The target is a bacterial anti-sigma factor antagonist.

Target sequence: MVIKTRESENVVIFDIEGEIRRSDAAQTTLHSLVKAQLDRGRRNVLLDLGGVEFIDSFGVGEILASYISTQNLGGKFKLCRISKKLLLIFQITMLHKVLEIHEDCDRALESFEKA

Starting minibinder sequence: SLKRRLRRLKRRARRLIREARRRERRYPGSRRGREAKIKLKEARKHLKLLDIIEKFVGFNEENPEEKEKAISIYEFYIADIEEELQ

Co-folded model of the target and the binder:
């Protein structure tokens, strides 16, 4: 799992590549990286899942923990570029009713702005 | 009922947390202790996930087929953590 951080205006974007699974997260976790950005005062968080090939139960927990941490600070937490396979997992687990998911990152970034 | 099945799953997750916590305390600073600490964090995250789904989506009797599928997937997630704790 490779995670790169970038910014667009007041949104921090996590570009995630590979697999979000227990074995890959033993040393550094997605949630820990998100918390670090929240600790720096960021309140608008976007996960770009376009490079994500697989997610297990650990990875689902990491995404929800990141959502909870962001929401607890009054921030906004959104996803973009989810594959059809990952979307099915989110639908079966009903996470699509909890998480805001956009087809592409431009639409996601616009949603952080005033309507 | 779906509510009973969800309650049983949450009890199972809480039992898993207790087991992981006991193992973490019993083997501090060891490989077993570090593994138990990871499993404890995982189990706690999944219990929070179940609480969110219960509150936001509701595991009432409306749309029981979809909700039963969701419960089955979360049962699999808890079983996966249990297996990893062994």
């Amino acid at each position: 799992m490779v995670i790169k951080t970038r910014e667009s205006e007041n949104v921090v974007i996590f570009d995630i590549e590979g697999e979000i699974r227990r074995s890959d997260a033993a040393q550094t976790t997605l949630h820990s990286l998100v918390k670090a950005q929240l600790d720096r005062g960021r309140r608008n968080v976007l996960l770009d899942l376009g490079g994500v090939e697989f997610i297990d139960s650990f990875g689902v927990g990491e995404i929800l923990a990141s959502y909870i941490s962001t929401q607890n600070l009054g921030g906004k937490f959104k996803l973009c570029r989810i594959s059809k396979k990952l979307l099915l997992i989110f639908q079966i687990t009903m996470l699509h009713k909890v998480l805001e998911i956009h087809e592409d990152c431009d639409r996601a970034l616009e949603s952080f702005e005033k309507a | 009922s779906l509510k009973r099945r969800l309650r049983r799953l949450k009890r199972r997750a809480r039992r898993l947390i207790r087991e992981a916590r006991r193992r973490e305390r019993r083997y501090p600073g060891s490989r077993r202790g570090r593994e138990a600490k990871i499993k404890l964090k995982e189990a706690r995250k999944h219990l929070k996930l179940l609480d969110i789904i219960e509150k936001f989506v509701g595991f009432n009797e409306e749309n029981p087929e979809e909700k039963e599928k969701a419960i089955s997937i979360y049962e699999f997630y808890i079983a996966d953590i249990e297996e990893e704790l062994q």

All structures and effects on binding described here are computed predictions, not measurements.

The first design makes the replacements A70→V and Y74→N in helix 3 of the starting binder, which serves as the template until a design improves on it. The template cannot be placed reliably on the target, so neither old residue has assignable contacts. The pair is predicted to render the binder less potent at binding the target. The variant's placement is also uncertain, leaving no contacts to explain the decline, and the template stays.

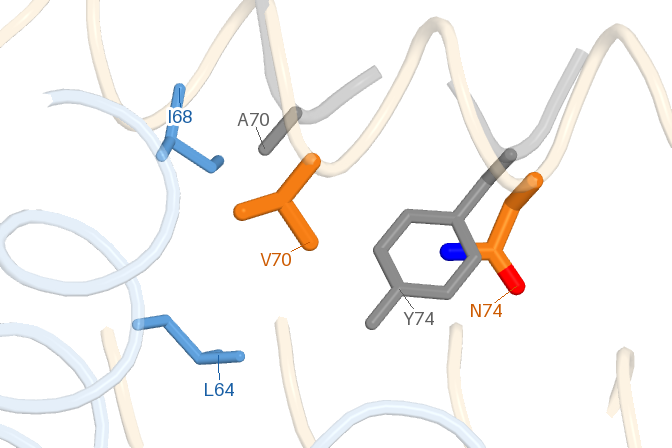
A70→V and Y74→N near target L64 and I68, with the old binder laid onto the new pose, old side chains in gray, new ones in orange and target residues in blue. Here and below, any dashes link polar atoms that lie close in one sampled model; a bond that most other predictions lack is treated as absent in the text.

K45→T and F56→K change two helix 2 residues whose contacts are likewise undefined. The binder with both is a far stronger predicted hit and becomes the template. T45 rests against target G61 and L64, while K56 grazes target K97 and V98. A short threonine may fit against the target helix where a long lysine could not, but either replacement could be responsible.

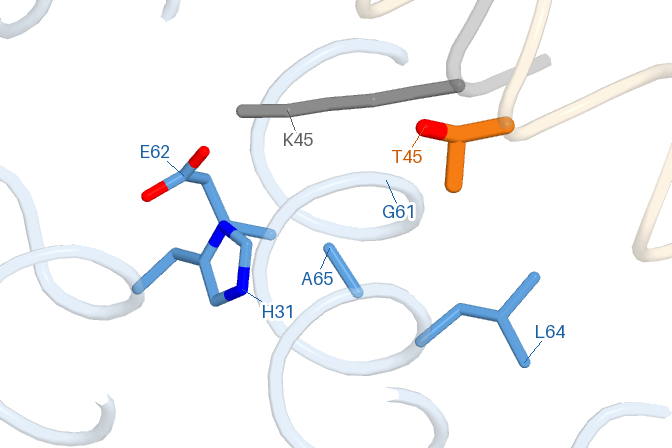
K45→T with target H31, G61, E62, L64 and A65.

In helix 3, E66→L and Y74→E replace a glutamate that lies against target M94 and a tyrosine that leans on target T93 and hydrogen-bonds to its backbone. This variant's computed binding is far weaker than that of the template, and it is dropped. It has no dependable position on the target. Glutamate probably cannot reproduce the tyrosine's reach or donate its hydrogen bond, although the change at 66 may also contribute.

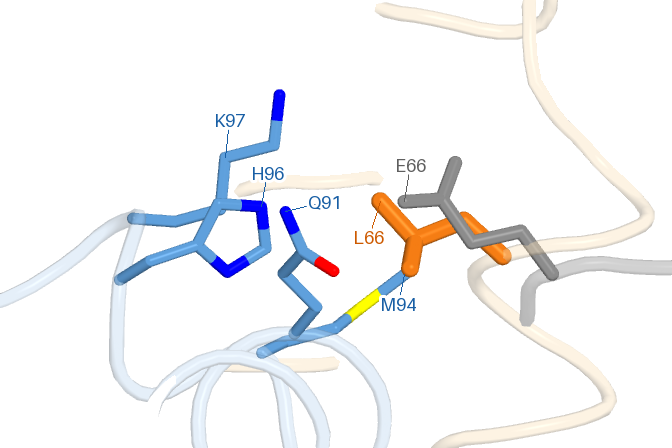
E66→L, with the variant laid onto the earlier design's pose, beside target Q91, M94, H96 and K97.

The next design combines E42→Q in helix 2 with Y77→N in helix 3. E42 forms a salt bridge with target R22 and hydrogen-bonds to target S57 and the backbone of target F58, while Y77 covers target S57, V60 and T93. The modelled interaction loses much of its strength against the template. Q42 only brushes target F58, N77 only brushes target S57, and binder H46 loses its hydrogen bonds to that serine. Removing both a charge and a large ring plausibly loosens the whole patch.

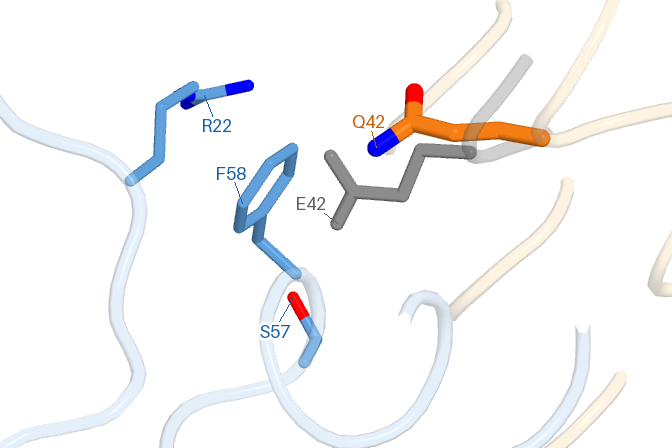
E42→Q with target R22, S57 and F58.

I53→Q and Y74→P replace the helix 2 isoleucine touching target M94 and the tyrosine bonded to target T93. Together they are predicted to render the binder far less potent. No reliable bound arrangement emerges. Glutamine puts a polar group beside a greasy methionine, and proline removes the ring and may distort helix 3, so there are several possible causes.

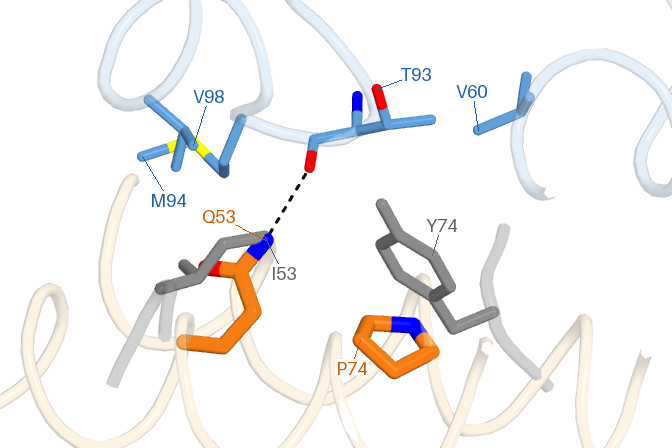
I53→Q and Y74→P with target V60, T93, M94 and V98.

I52→V shortens a helix 2 side chain that contacts target I68 and V98, and E66→H accompanies it at the position touching target M94. This binder is a far weaker predicted hit than the template. Its place on the target is unresolved. Valine may underfill the hydrophobic site, but its effect cannot be separated from that of the histidine.

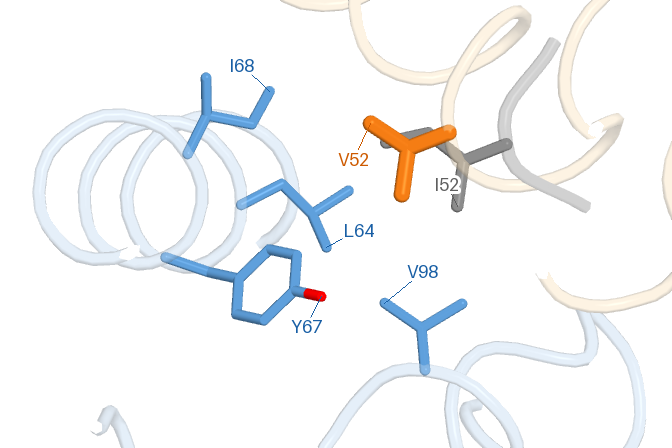
I52→V with target L64, Y67, I68 and V98.

E42→I, made alone, exchanges the glutamate that engages target R22, S57 and F58 for a branched hydrocarbon. The variant's binding is computed to be far weaker than the template's. I42 sits against target F58 and G61, but its side chain makes no salt bridge or hydrogen bond. Binder H46 also loses a hydrogen bond to target S57, and binder D80 its salt bridge to target R22. New packing elsewhere apparently cannot make up for this polar network.

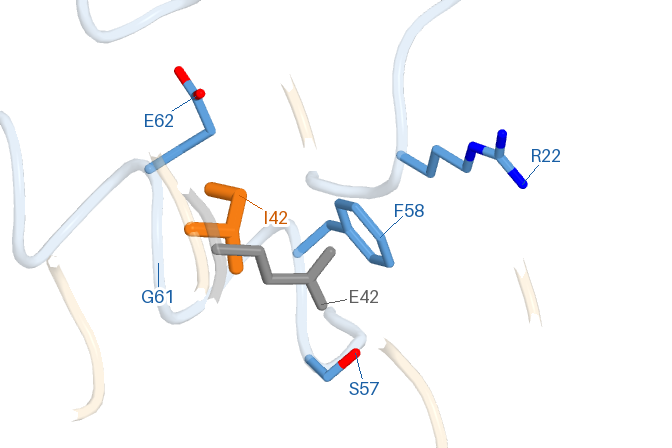
E42→I with target R22, S57, F58, G61 and E62.

I52→W puts a double ring in place of the isoleucine lying against target I68 and V98. The predicted interaction loses a great deal of strength relative to the template. The binder no longer settles into a trustworthy pose, which suggests that tryptophan is too bulky for this site despite being hydrophobic.

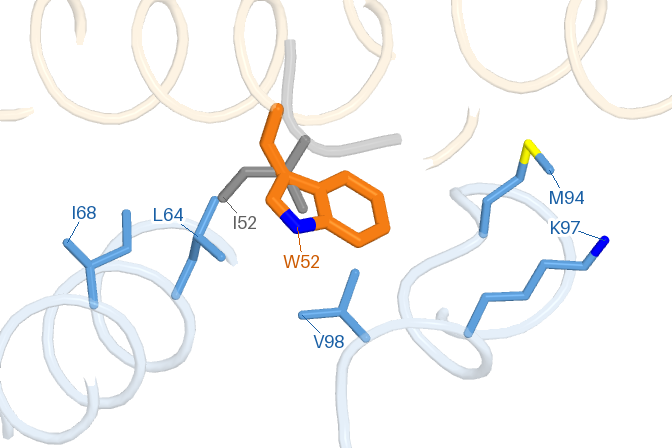
I52→W with target L64, I68, M94, K97 and V98.

I52→F tries a single ring at the same contact with target I68 and V98. The replacement is expected to render the binder far less potent than the template. F52 still meets target V98 but loses I68, and farther along the helix binder E42 lets go of target S57. A flat ring may fit poorly enough to shift helix 2, so shape seems to matter here as well as greasiness.

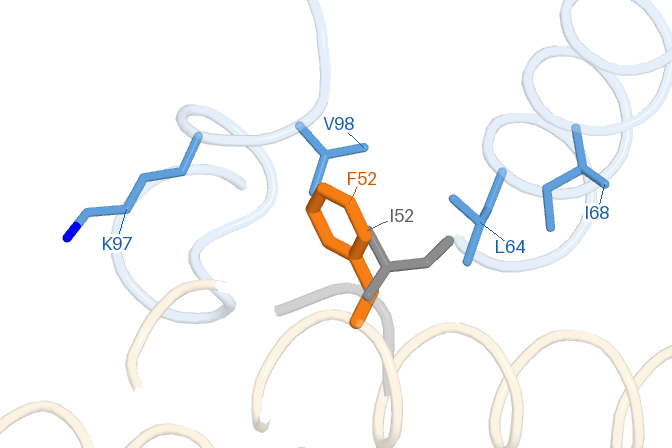
I52→F with target L64, I68, K97 and V98.

K41→Y replaces a helix 2 lysine that hydrogen-bonds to target H31 and forms a salt bridge with target E62. The resulting binder is a weaker predicted hit than the template. Y41 contacts target F58, E62 and A65 and hydrogen-bonds to E62, but the charge pair is gone and neighbouring binder E42 loses its hydrogen bonds to target S57 and F58. The added packing probably gives back less than those polar links provide.

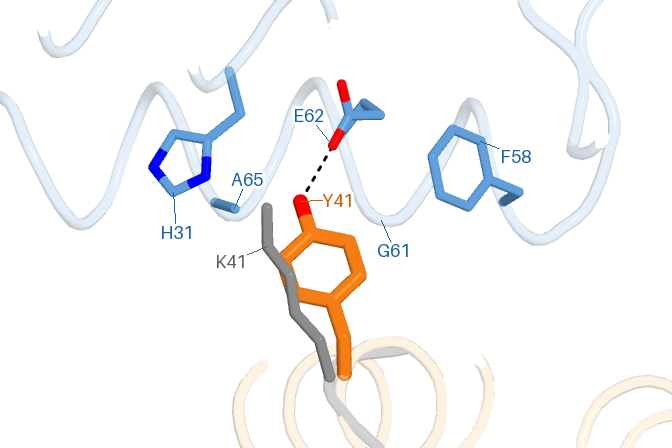
K41→Y with target H31, F58, G61, E62 and A65.

L49→A trims a helix 2 leucine that presses against target L64 and L95. This variant's computed binding is stronger than that of the template, and it becomes the new template. A49 only skims the two leucines, while binder V57 gains contact with target M94 and binder H46 loses some packing against target S57. A smaller side chain may let the helix seat more comfortably, though the contacts alone do not establish this.

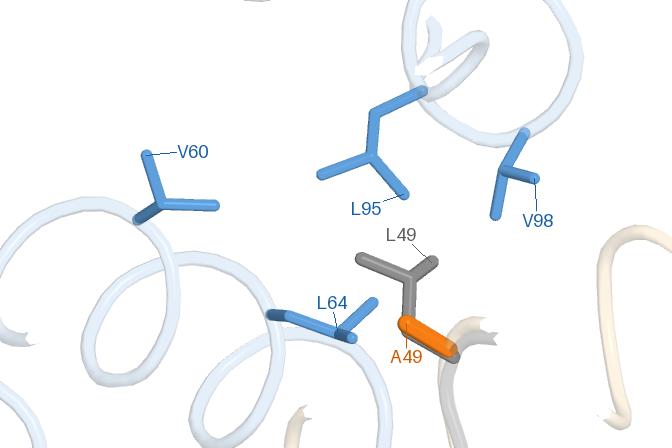
L49→A with target V60, L64, L95 and V98.

E42→I is now made on the template carrying A49, where the glutamate still engages target R22, S57 and F58. The modelled interaction loses strength, and E42 stays. Isoleucine again meets target F58 and G61, and again binder H46 loses a hydrogen bond and binder D80 its salt bridge. The penalty is less severe than before, but seeing it on both templates supports a preference for an acidic group here.

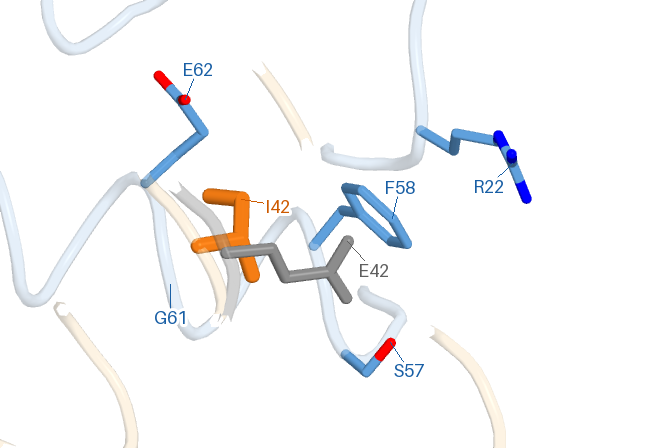
E42→I in the A49 template, with target R22, S57, F58, G61 and E62.

T45→V and E66→Q alter the threonine nestled against target G61, L64 and A65 and the glutamate touching target M94. They are predicted to render the binder far less potent than the template. V45 keeps the same neighbours, whereas Q66 leaves the methionine and makes only glancing contact with target Q91 and H96. That shift hints at position 66, but binder H46 also loses contacts, and the missing threonine hydroxyl could matter too.

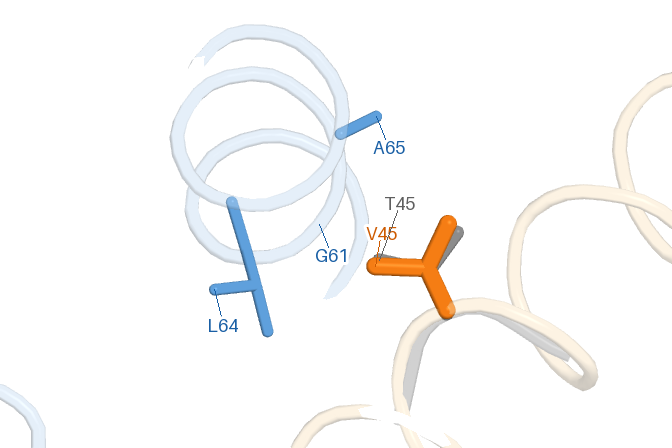
T45→V with target G61, L64 and A65.

K48→T shortens a helix 2 lysine that lies across target I68. The binder with this replacement is a weaker predicted hit than the template. T48 still reaches the same isoleucine, and binder I38 loses contact with target A25. Lysine's long hydrocarbon stem may cover the surface better, but the contacts give no clear explanation.

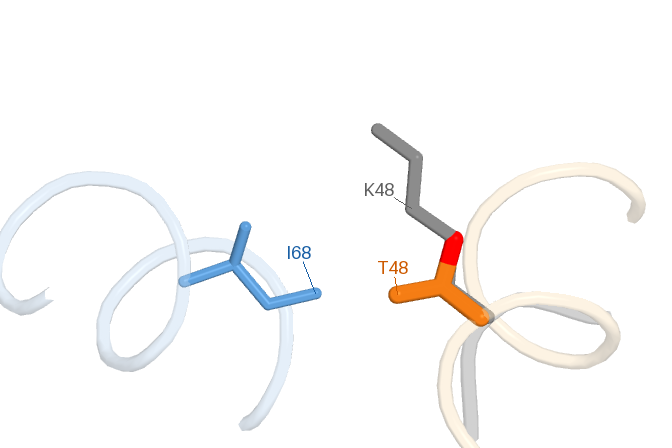
K48→T with target I68.

I81→N changes a helix 3 residue in only marginal contact with target R22 and S57. Binding of this variant is computed to be weaker than that of the template. N81 makes no lasting contact with the target, binder H46 and Y77 both lose target V60, and H46 loses a hydrogen bond to target S57. The isoleucine may act indirectly, holding interface side chains in place.

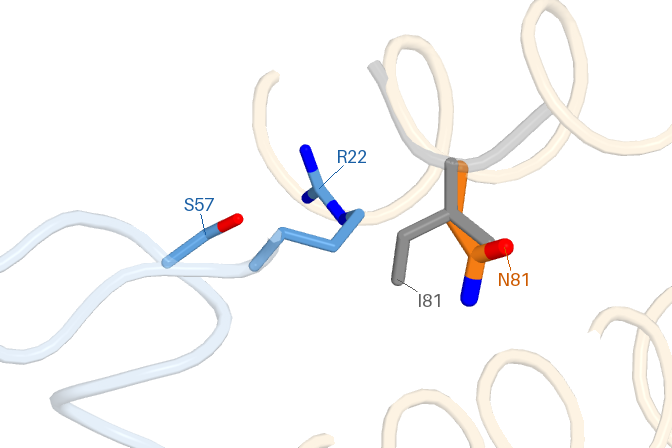
I81→N with target R22 and S57.

K39→L replaces a helix 2 lysine that has no consistent contact with the target. The predicted interaction gains strength over the template, and the replacement is carried forward. L39 lies against target R22. Leucine probably offers the arginine's stem a nonpolar surface while removing a positive charge that could repel it.

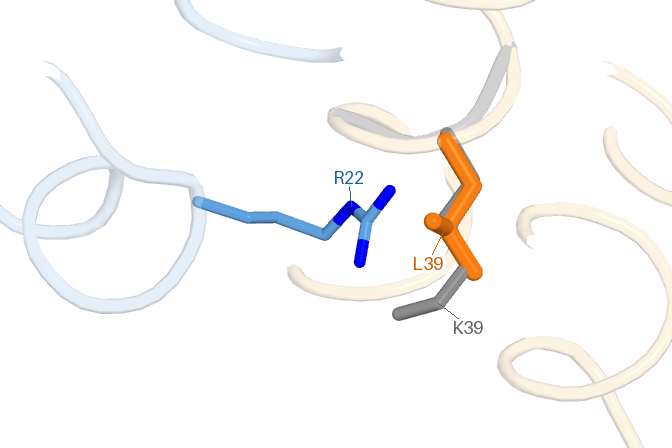
K39→L with target R22.

E42→K reverses the charge facing target R22, S57 and F58, and K69→R changes a helix 3 lysine that just reaches target I92. The pair is expected to render the binder far less potent than the template. R69 makes fuller contact with target I92, but K42 retains only target F58, binder L39 parts from target R22, and binder H46 loses its hydrogen bonds to target S57. A new salt bridge from binder E84 to target R22 apparently does not compensate. Charge reversal is the likelier cause, given the other results at 42, although it is not tested alone.

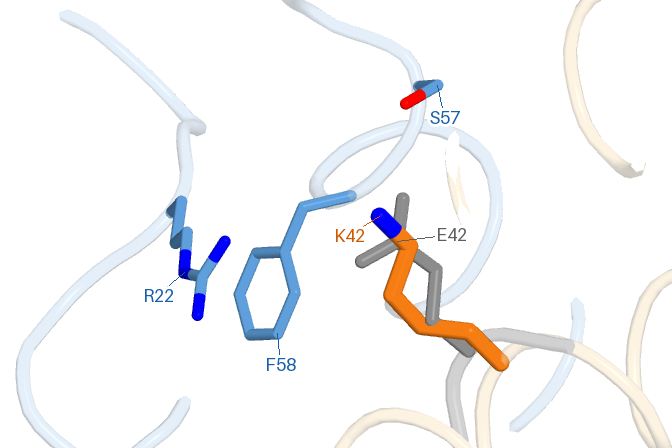
E42→K with target R22, S57 and F58.

The best design overall carries K39→L, K45→T, L49→A and F56→K. It has a confidently modelled interface and is predicted to bind far better than the start.

Final sequence: SLKRRLRRLKRRARRLIREARRRERRYPGSRRGREAKILLKEARTHLKALDIIEKKVGFNEENPEEKEKAISIYEFYIADIEEELQ

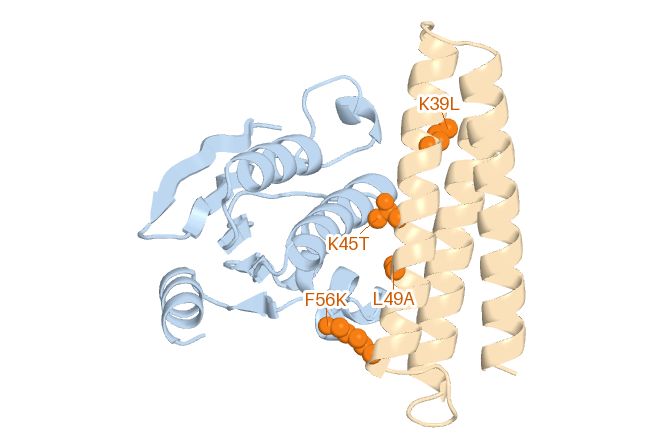
The whole final complex, with the target in pale blue, the binder in pale orange and the side chains that differ from the start as orange spheres.

The predictions favor a binder that lays helices 2 and 3 across a polar patch and an adjoining hydrophobic surface. At the polar patch, the best-supported choice is glutamate at binder position 42, paired with target R22 and hydrogen-bonded to target S57 and F58. Binder H46 and D80 extend that network, leucine is preferred to lysine at 39, and lysine is preferred to tyrosine at 41, facing target H31 and E62.

Along the hydrophobic surface, the predictions favor compact side chains near target L64, with alanine at binder position 49 and threonine at 45, although the threonine's benefit cannot be separated from that of binder K56, which hydrogen-bonds to target Y67 in the final model. Binder position 52 suits isoleucine, against target I68 and V98, and 48 suits lysine better than threonine. Binder I53, V57 and E66 gather around target M94, with E66 also pairing with target K97, while the rings of binder Y74 and Y77 cover target T93. Support for this last group comes only from modelled contacts and paired replacements.

The changes to avoid are removing the acid at binder position 42, putting an aromatic ring at 52 and, probably, bringing positive charge close to target R22. Even a peripheral hydrophobic residue such as binder I81 is worth keeping, since it appears to support the side chains that meet the target.